User: The target is a GIY-YIG domain-containing protein from the Patescibacteria group.

Target sequence: MPRILTWSSLQLLESSIIDNLPQEAGVYRLSYKSADGPYYVFYVGQADNIRERLTQHLNGINTNPCVTTYIKNLKCYFVYTLIAESNLRKDIERTNYDHFKPKCNVQMPAGNFIDINYN

Starting minibinder: SKKEKKKKAFKSFEKLVKNFIKKAKSKELKKNLKKIDKAIKKESLEEVFDVLKNYNFSKNADILIKILHVAQLILRGDFKEAEEVVEEYLSE

The predicted pose of the binder on its target:
Amino acid sequence: MPRILTWSSLQLLESSIIDNLPQEAGVYRLSYKSADGPYYVFYVGQADNIRERLTQHLNGINTNPCVTTYIKNLKCYFVYTLIAESNLRKDIERTNYDHFKPKCNVQMPAGNFIDINYN
Amino acid sequence: SKKEKKKKAFKSFEKLVKNFIKKAKSKELKKNLKKIDKAIKKESLEEVFDVLKNYNFSKNADILIKILHVAQLILRGDFKEAEEVVEEYLSE
Repeated sequence: MPRILTWSSLQLLESSIIDNLPQEAGVYRLSYKSADGPYYVFYVGQADNIRERLTQHLNGINTNPCVTTYIKNLKCYFVYTLIAESNLRKDIERTNYDHFKPKCNVQMPAGNFIDINYN
Repeated sequence: SKKEKKKKAFKSFEKLVKNFIKKAKSKELKKNLKKIDKAIKKESLEEVFDVLKNYNFSKNADILIKILHVAQLILRGDFKEAEEVVEEYLSE
């Protein structure tokens, strides 16, 4: 039986939306919309402050060149789940990495696999 | 060796980019792809990403995504997978 997480709706990666996010710890995914339809996750992460981290990504601060290039050239979106406990965040991040195989993550996240919902 | 595998991966990457240069319909796209090819010859991912940062590929998202995918695999040290992905893209 999977652990049931509360994922946000899919939201456009823009400052007006990010500025309204809680300053709380969480796990997030970045995606782009293909011309032919589906959204593709290109980066997964976790942070002590999801608002601050997503702002950094939007502005190209402390963000790898792959992620920066996607955000510059494509219409990008995000989802998040608020998770206060650090070890659980690492496990969720690793599980997202294994599931979505995001092209922009440089290193495999340190956490362990856990059974979760993705929406 | 890891050095040998890295060299092969960059040569494969260059093959993909040369294919894009051959098919490019825009002089500006072709010019920037040639800059990427030059960066690949130097085995410099930093220079590859610099070109991608300074030129707007939004009209050529398919090319952009493929270049980023291979570049990221090489950055991670996944050299064999990089070669395999290049061959997959070249077969499309």

All structures and binding outcomes here are computed rather than measured.

Is L52E/L64K/L68W predicted to be good or bad for binding?

Advisor: Very bad, so the starting design remains the incumbent, the best so far. Its Leu64 rests against target Thr69 and Asn73, its Leu68 against Cys66, Thr69 and Tyr70, and its Leu52 grazes the site. The mutant cannot be placed reliably. Two charges and a bulky ring probably suit this leucine patch poorly, though their effects cannot be separated.

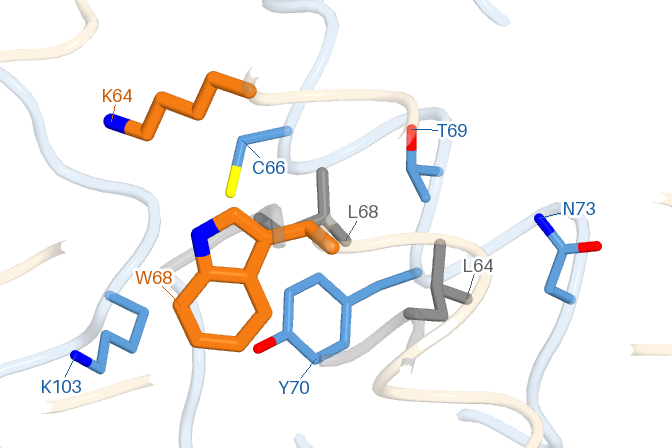
L68W and L64K near target Cys66, Thr69, Tyr70 and Asn73, with old side chains gray, new ones orange and target residues blue. These views use one predicted model apiece and draw its polar contacts as dashes; the text goes by what most predictions agree on, which may be fewer bonds.

User: Characterise the predicted binding outcome of D62E/I65L.

Advisor: Impaired binding. Binder Asp62 has no consistent partner, whereas Ile65 nestles against target Tyr32 and Leu74. The mutant's position is uncertain. Leucine's different branching may fit less well, but Glu62 could also contribute.

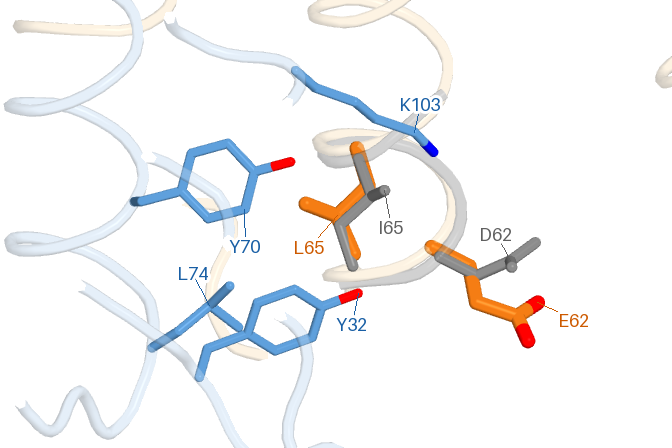
I65L and D62E with target Tyr32, Tyr70, Leu74 and Lys103.

User: In which direction does S58D/R76K push predicted binding?

Advisor: Sharply downward. In the incumbent, Ser58 brushes target Asn73, while Arg76 hydrogen-bonds to the backbone of target Asn105 and lies against Val106. No dependable arrangement emerges for the mutant. Lysine keeps the charge but lacks arginine's broad hydrogen-bonding group, which may matter, as may the new charge on Asp58.

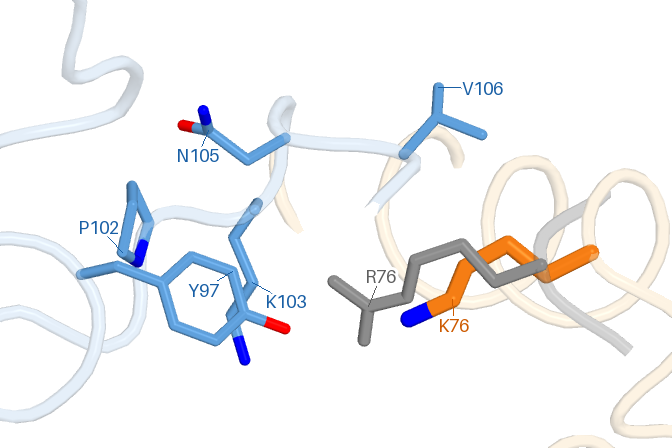
R76K with target Pro102, Lys103, Asn105 and Val106.

User: Is H69W good or bad for modelled binding?

Advisor: Bad. Binder His69, on helix 4, lies against target Lys103. With tryptophan there, the binder has no clear placement, so the larger ring may be hard to accommodate among its present neighbours.

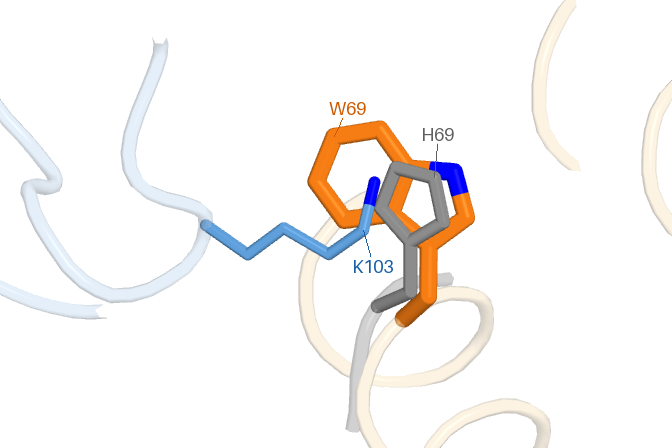
H69W beside target Lys103.

User: What binding outcome is expected from F49W?

Advisor: Greatly improved binding, making this mutant the incumbent. Both rings sit against target Pro65 from binder helix 3, and tryptophan plausibly offers the proline a broader aromatic face. Elsewhere, binder Leu52 gains a backbone hydrogen bond to target Lys72, while binder Gln72 loses its packing against target Cys104.

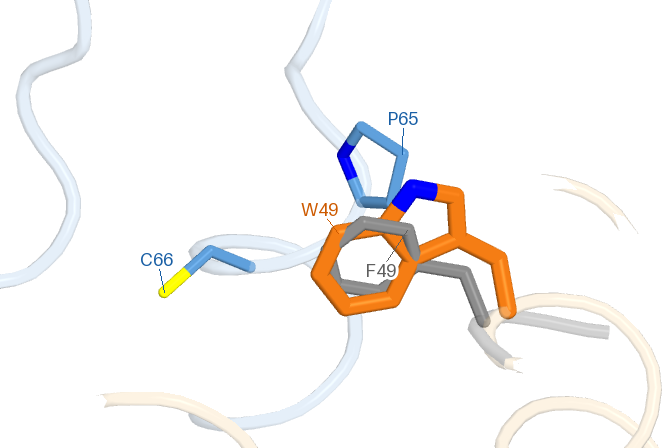
F49W beside target Pro65 and Cys66.

User: Which way does A61L/H69E move predicted binding?

Advisor: Far downward. Binder Ala61 only skims target Leu74, whereas Leu61 presses against both Asn73 and Leu74. Binder Glu69 keeps histidine's contact with target Lys103 and adds a salt bridge. Amid other gains, binder Ile65 loses contact with target Tyr70. The contacts do not readily explain so large a drop.

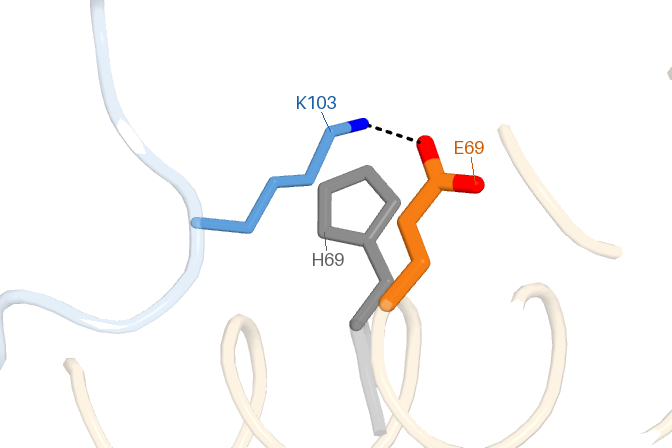
H69E beside target Lys103.

User: Good or bad for predicted binding: N60H?

Advisor: Neither; it is about the same, and the incumbent stays. This binder loop position makes no lasting target contact with either side chain, which probably explains the tolerance.

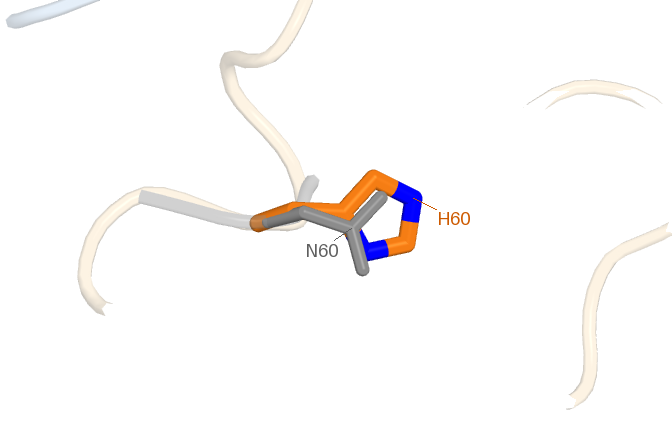
N60H, with no target residue close enough to be drawn.

User: Characterise the modelled binding outcome of L75P.

Advisor: Severely impaired binding. Binder Leu75 leans on target Val106, which proline hardly reaches. Binder Trp49 gains contact with target Cys66, but binder Ile65 loses target Tyr70. Proline lacks the backbone hydrogen-bond donor a helix uses, so it may also distort helix 4.

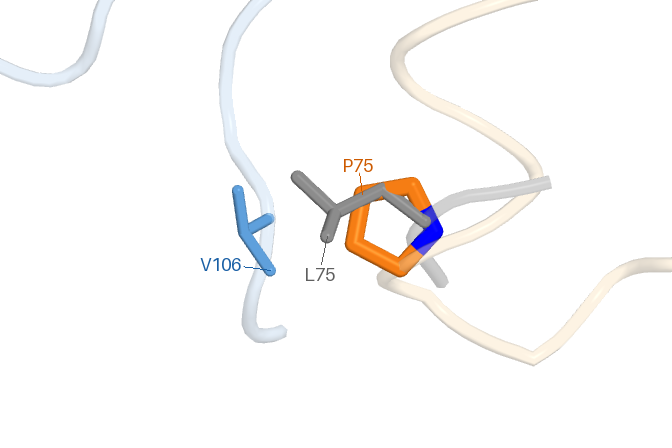
L75P beside target Val106.

User: In which direction does N56D/H69W/Q72M push computed binding?

Advisor: Upward, and all three changes enter the incumbent. Binder Gln72 touches target Cys66 and hydrogen-bonds to the Cys104 backbone. Met72 trades that bond for packing against Cys66, Cys104 and Val106, a patch that seems suited to a flexible, nonpolar chain. Binder Trp69 retains contact with target Lys103, and Asp56, like asparagine, only grazes target Lys72 and Asn73. Binder Leu68 and Arg76 lose their packing against target Cys66 and Val106, respectively.

Since H69W alone is unfavorable in the starting design, its effect may depend on Met72, Asp56 or Trp49. No single change can take the credit.

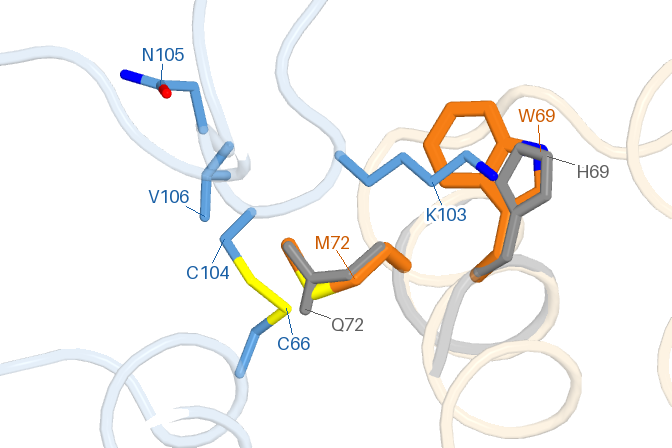
Q72M and H69W with target Cys66, Lys103, Cys104 and Val106.

User: Is D56E expected to be good or bad for binding?

Advisor: Very bad. Either acid only brushes target Lys72 and Asn73, but the neighbours suffer: binder Leu52 and Tyr55 lose backbone hydrogen bonds to Lys72, and binder Ser58 loses its packing against Asn73. The charge is unchanged, so the extra methylene probably disturbs the loop's shape.

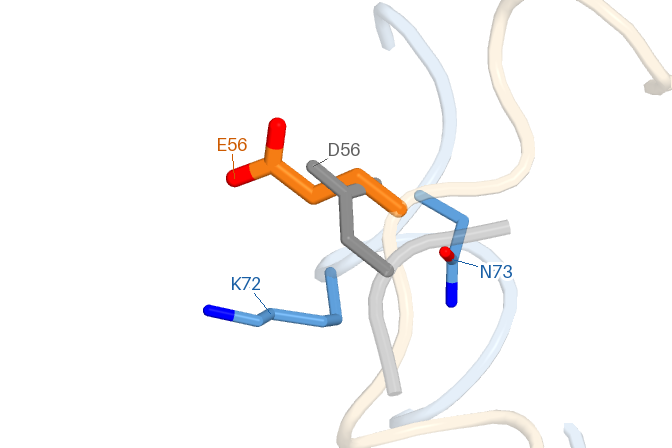
D56E with target Lys72 and Asn73.

User: How does predicted binding fare with L52I?

Advisor: It is greatly impaired. The incumbent's Leu52 meets target Thr69 and makes a backbone hydrogen bond to Lys72, while the mutant has no trustworthy placement. Isoleucine branches closer to the backbone, which may upset the fit of helix 3 here.

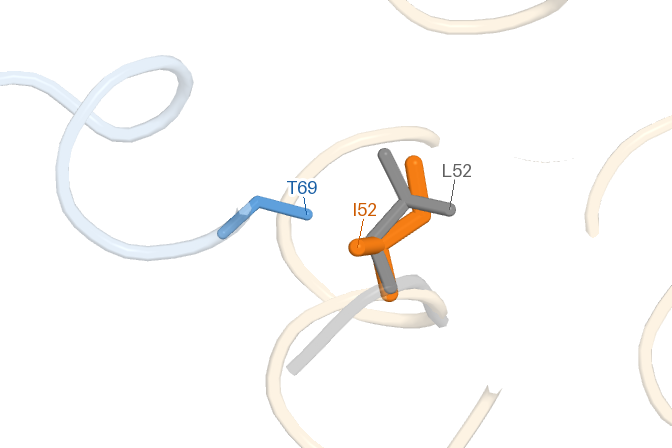
L52I beside target Thr69.

User: Where does D56E/R76Y send modelled binding?

Advisor: Steeply downward. The incumbent's Arg76 hydrogen-bonds to the backbone of target Pro102, Lys103 and Asn105, a network tyrosine is unlikely to reproduce. The mutant cannot be positioned with confidence. However, the loop change D56E is very damaging alone, so tyrosine's share is unknown.

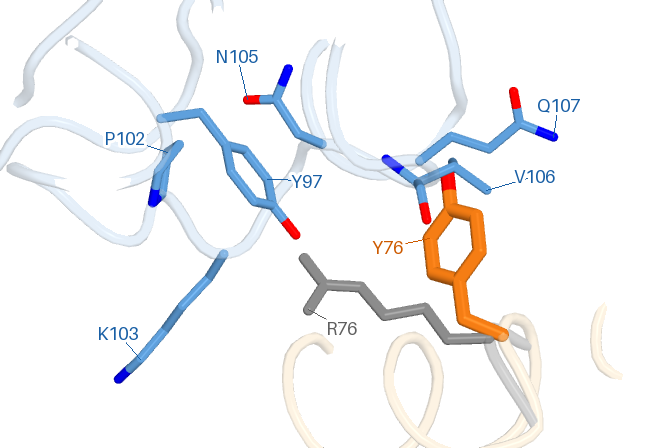
R76Y laid onto the incumbent's pose, with target Pro102, Lys103, Asn105 and Val106.

User: Good or bad for computed binding: K53E/L64K/I65F?

Advisor: Very bad. In the incumbent, Lys53 makes a backbone hydrogen bond to target Lys72, Leu64 meets target Thr69 and Asn73, and Ile65 fits against target Tyr32, Tyr70 and Leu74. How the mutant sits is unresolved. The charge reversal, a lysine in a packed position or a crowding ring could each be responsible.

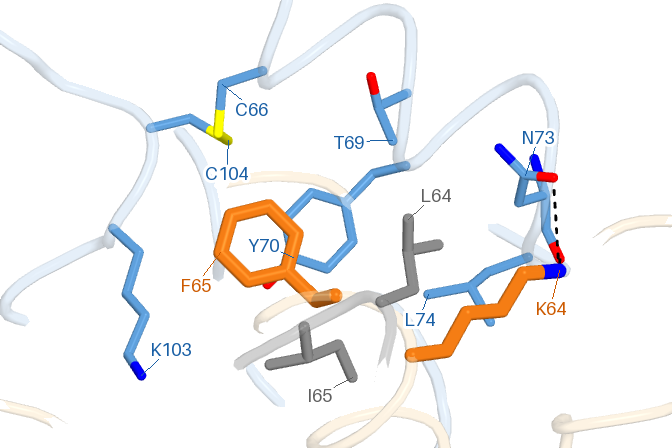
I65F and L64K with target Thr69, Tyr70, Asn73 and Leu74.

User: Characterise the expected binding outcome of W69Q.

Advisor: Strongly impaired binding. Binder Gln69 still touches target Lys103, and binder Leu68 even regains target Cys66, so the contacts alone do not explain it. In this setting, tryptophan's broad ring may cover the lysine's chain better or attract its positive charge.

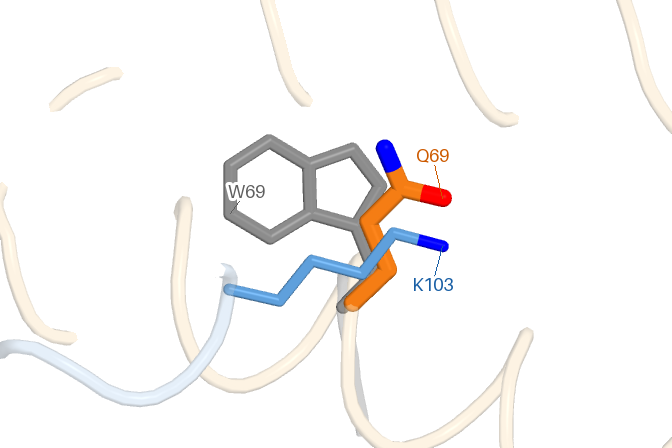
W69Q beside target Lys103.

User: In which direction does K53Q/L75V push predicted binding?

Advisor: Upward, giving a new incumbent. Binder Leu75 by now only skims target Val106, whereas Val75 settles against it. Binder positions 52 and 53 both lose backbone hydrogen bonds to target Lys72, which Gln53 just brushes. A snugger valine or less positive charge near Lys72 could outweigh those losses, but neither change is tested alone.

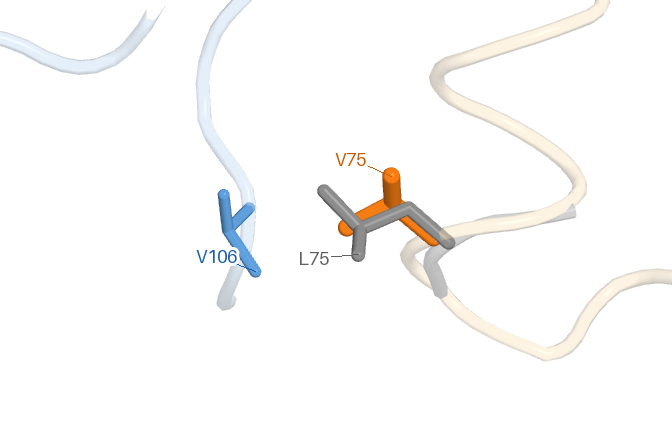
L75V beside target Val106.

User: Is W49F/W69H predicted to be good or bad for binding?

Advisor: Very bad, so both tryptophans stay. The restored binder Phe49 and His69 still meet target Pro65 and Lys103, respectively, but binder Met72 loses target Val106. Smaller rings probably cover their partners less fully, although the cost cannot be divided between them.

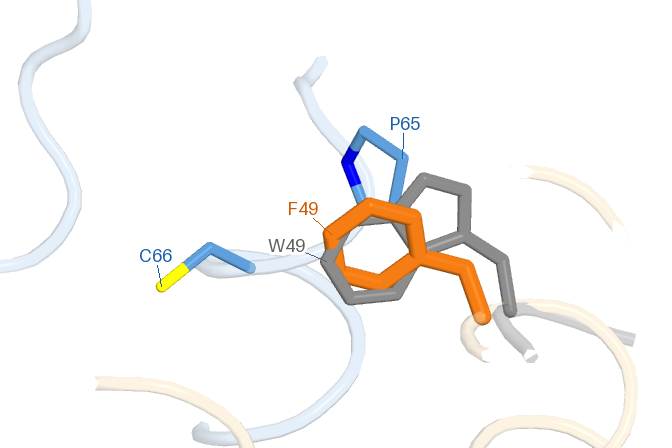
W49F beside target Pro65 and Cys66.

User: Which design is best overall?

Advisor: The one carrying F49W/K53Q/N56D/H69W/Q72M/L75V. It is predicted to bind far better than the start, with a confidently modelled interface.

Final sequence: SKKEKKKKAFKSFEKLVKNFIKKAKSKELKKNLKKIDKAIKKESLEEVWDVLQNYDFSKNADILIKILWVAMLIVRGDFKEAEEVVEEYLSE

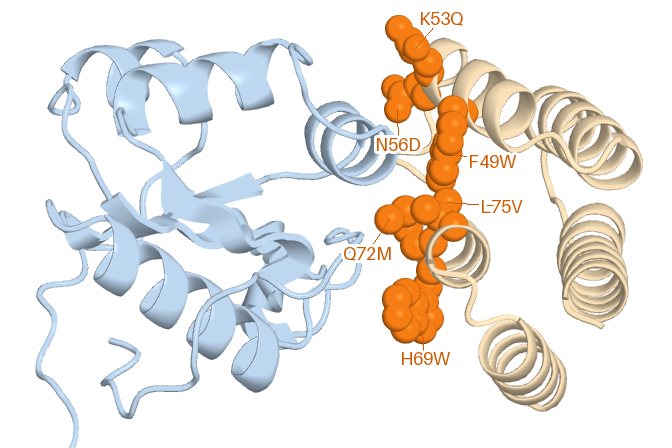
The whole final complex, with the target pale blue, the binder pale orange and side chains that differ from the start as orange spheres.

User: What does this target want from a binder?

Advisor: The predictions favor a closely fitted, largely nonpolar face on binder helix 4. Leu64, Ile65 and Leu68 cover the target patch of Tyr32, Thr69, Tyr70, Asn73 and Leu74. Binder Met72 reaches target Cys66, Cys104 and Val106, and binder Val75 joins it at Val106. Binder Arg76 supplies hydrogen bonds to the target backbone at Pro102, Lys103 and Asn105. Support for these choices comes mostly from contacts and combined changes.

Single changes support binder Trp49 against target Pro65, Leu52 against target Thr69, and Trp69 against target Lys103, the last only in the later sequence context. They also favor aspartate over glutamate at binder position 56, in the loop whose Tyr55, Phe57 and Ser58 make backbone hydrogen bonds to target Lys72 and Asn73.

The predictions disfavor proline at binder position 75, isoleucine at 52 and, less certainly, charges in the leucine patch. Neither a conservative swap nor an added salt bridge guarantees that predicted binding holds up.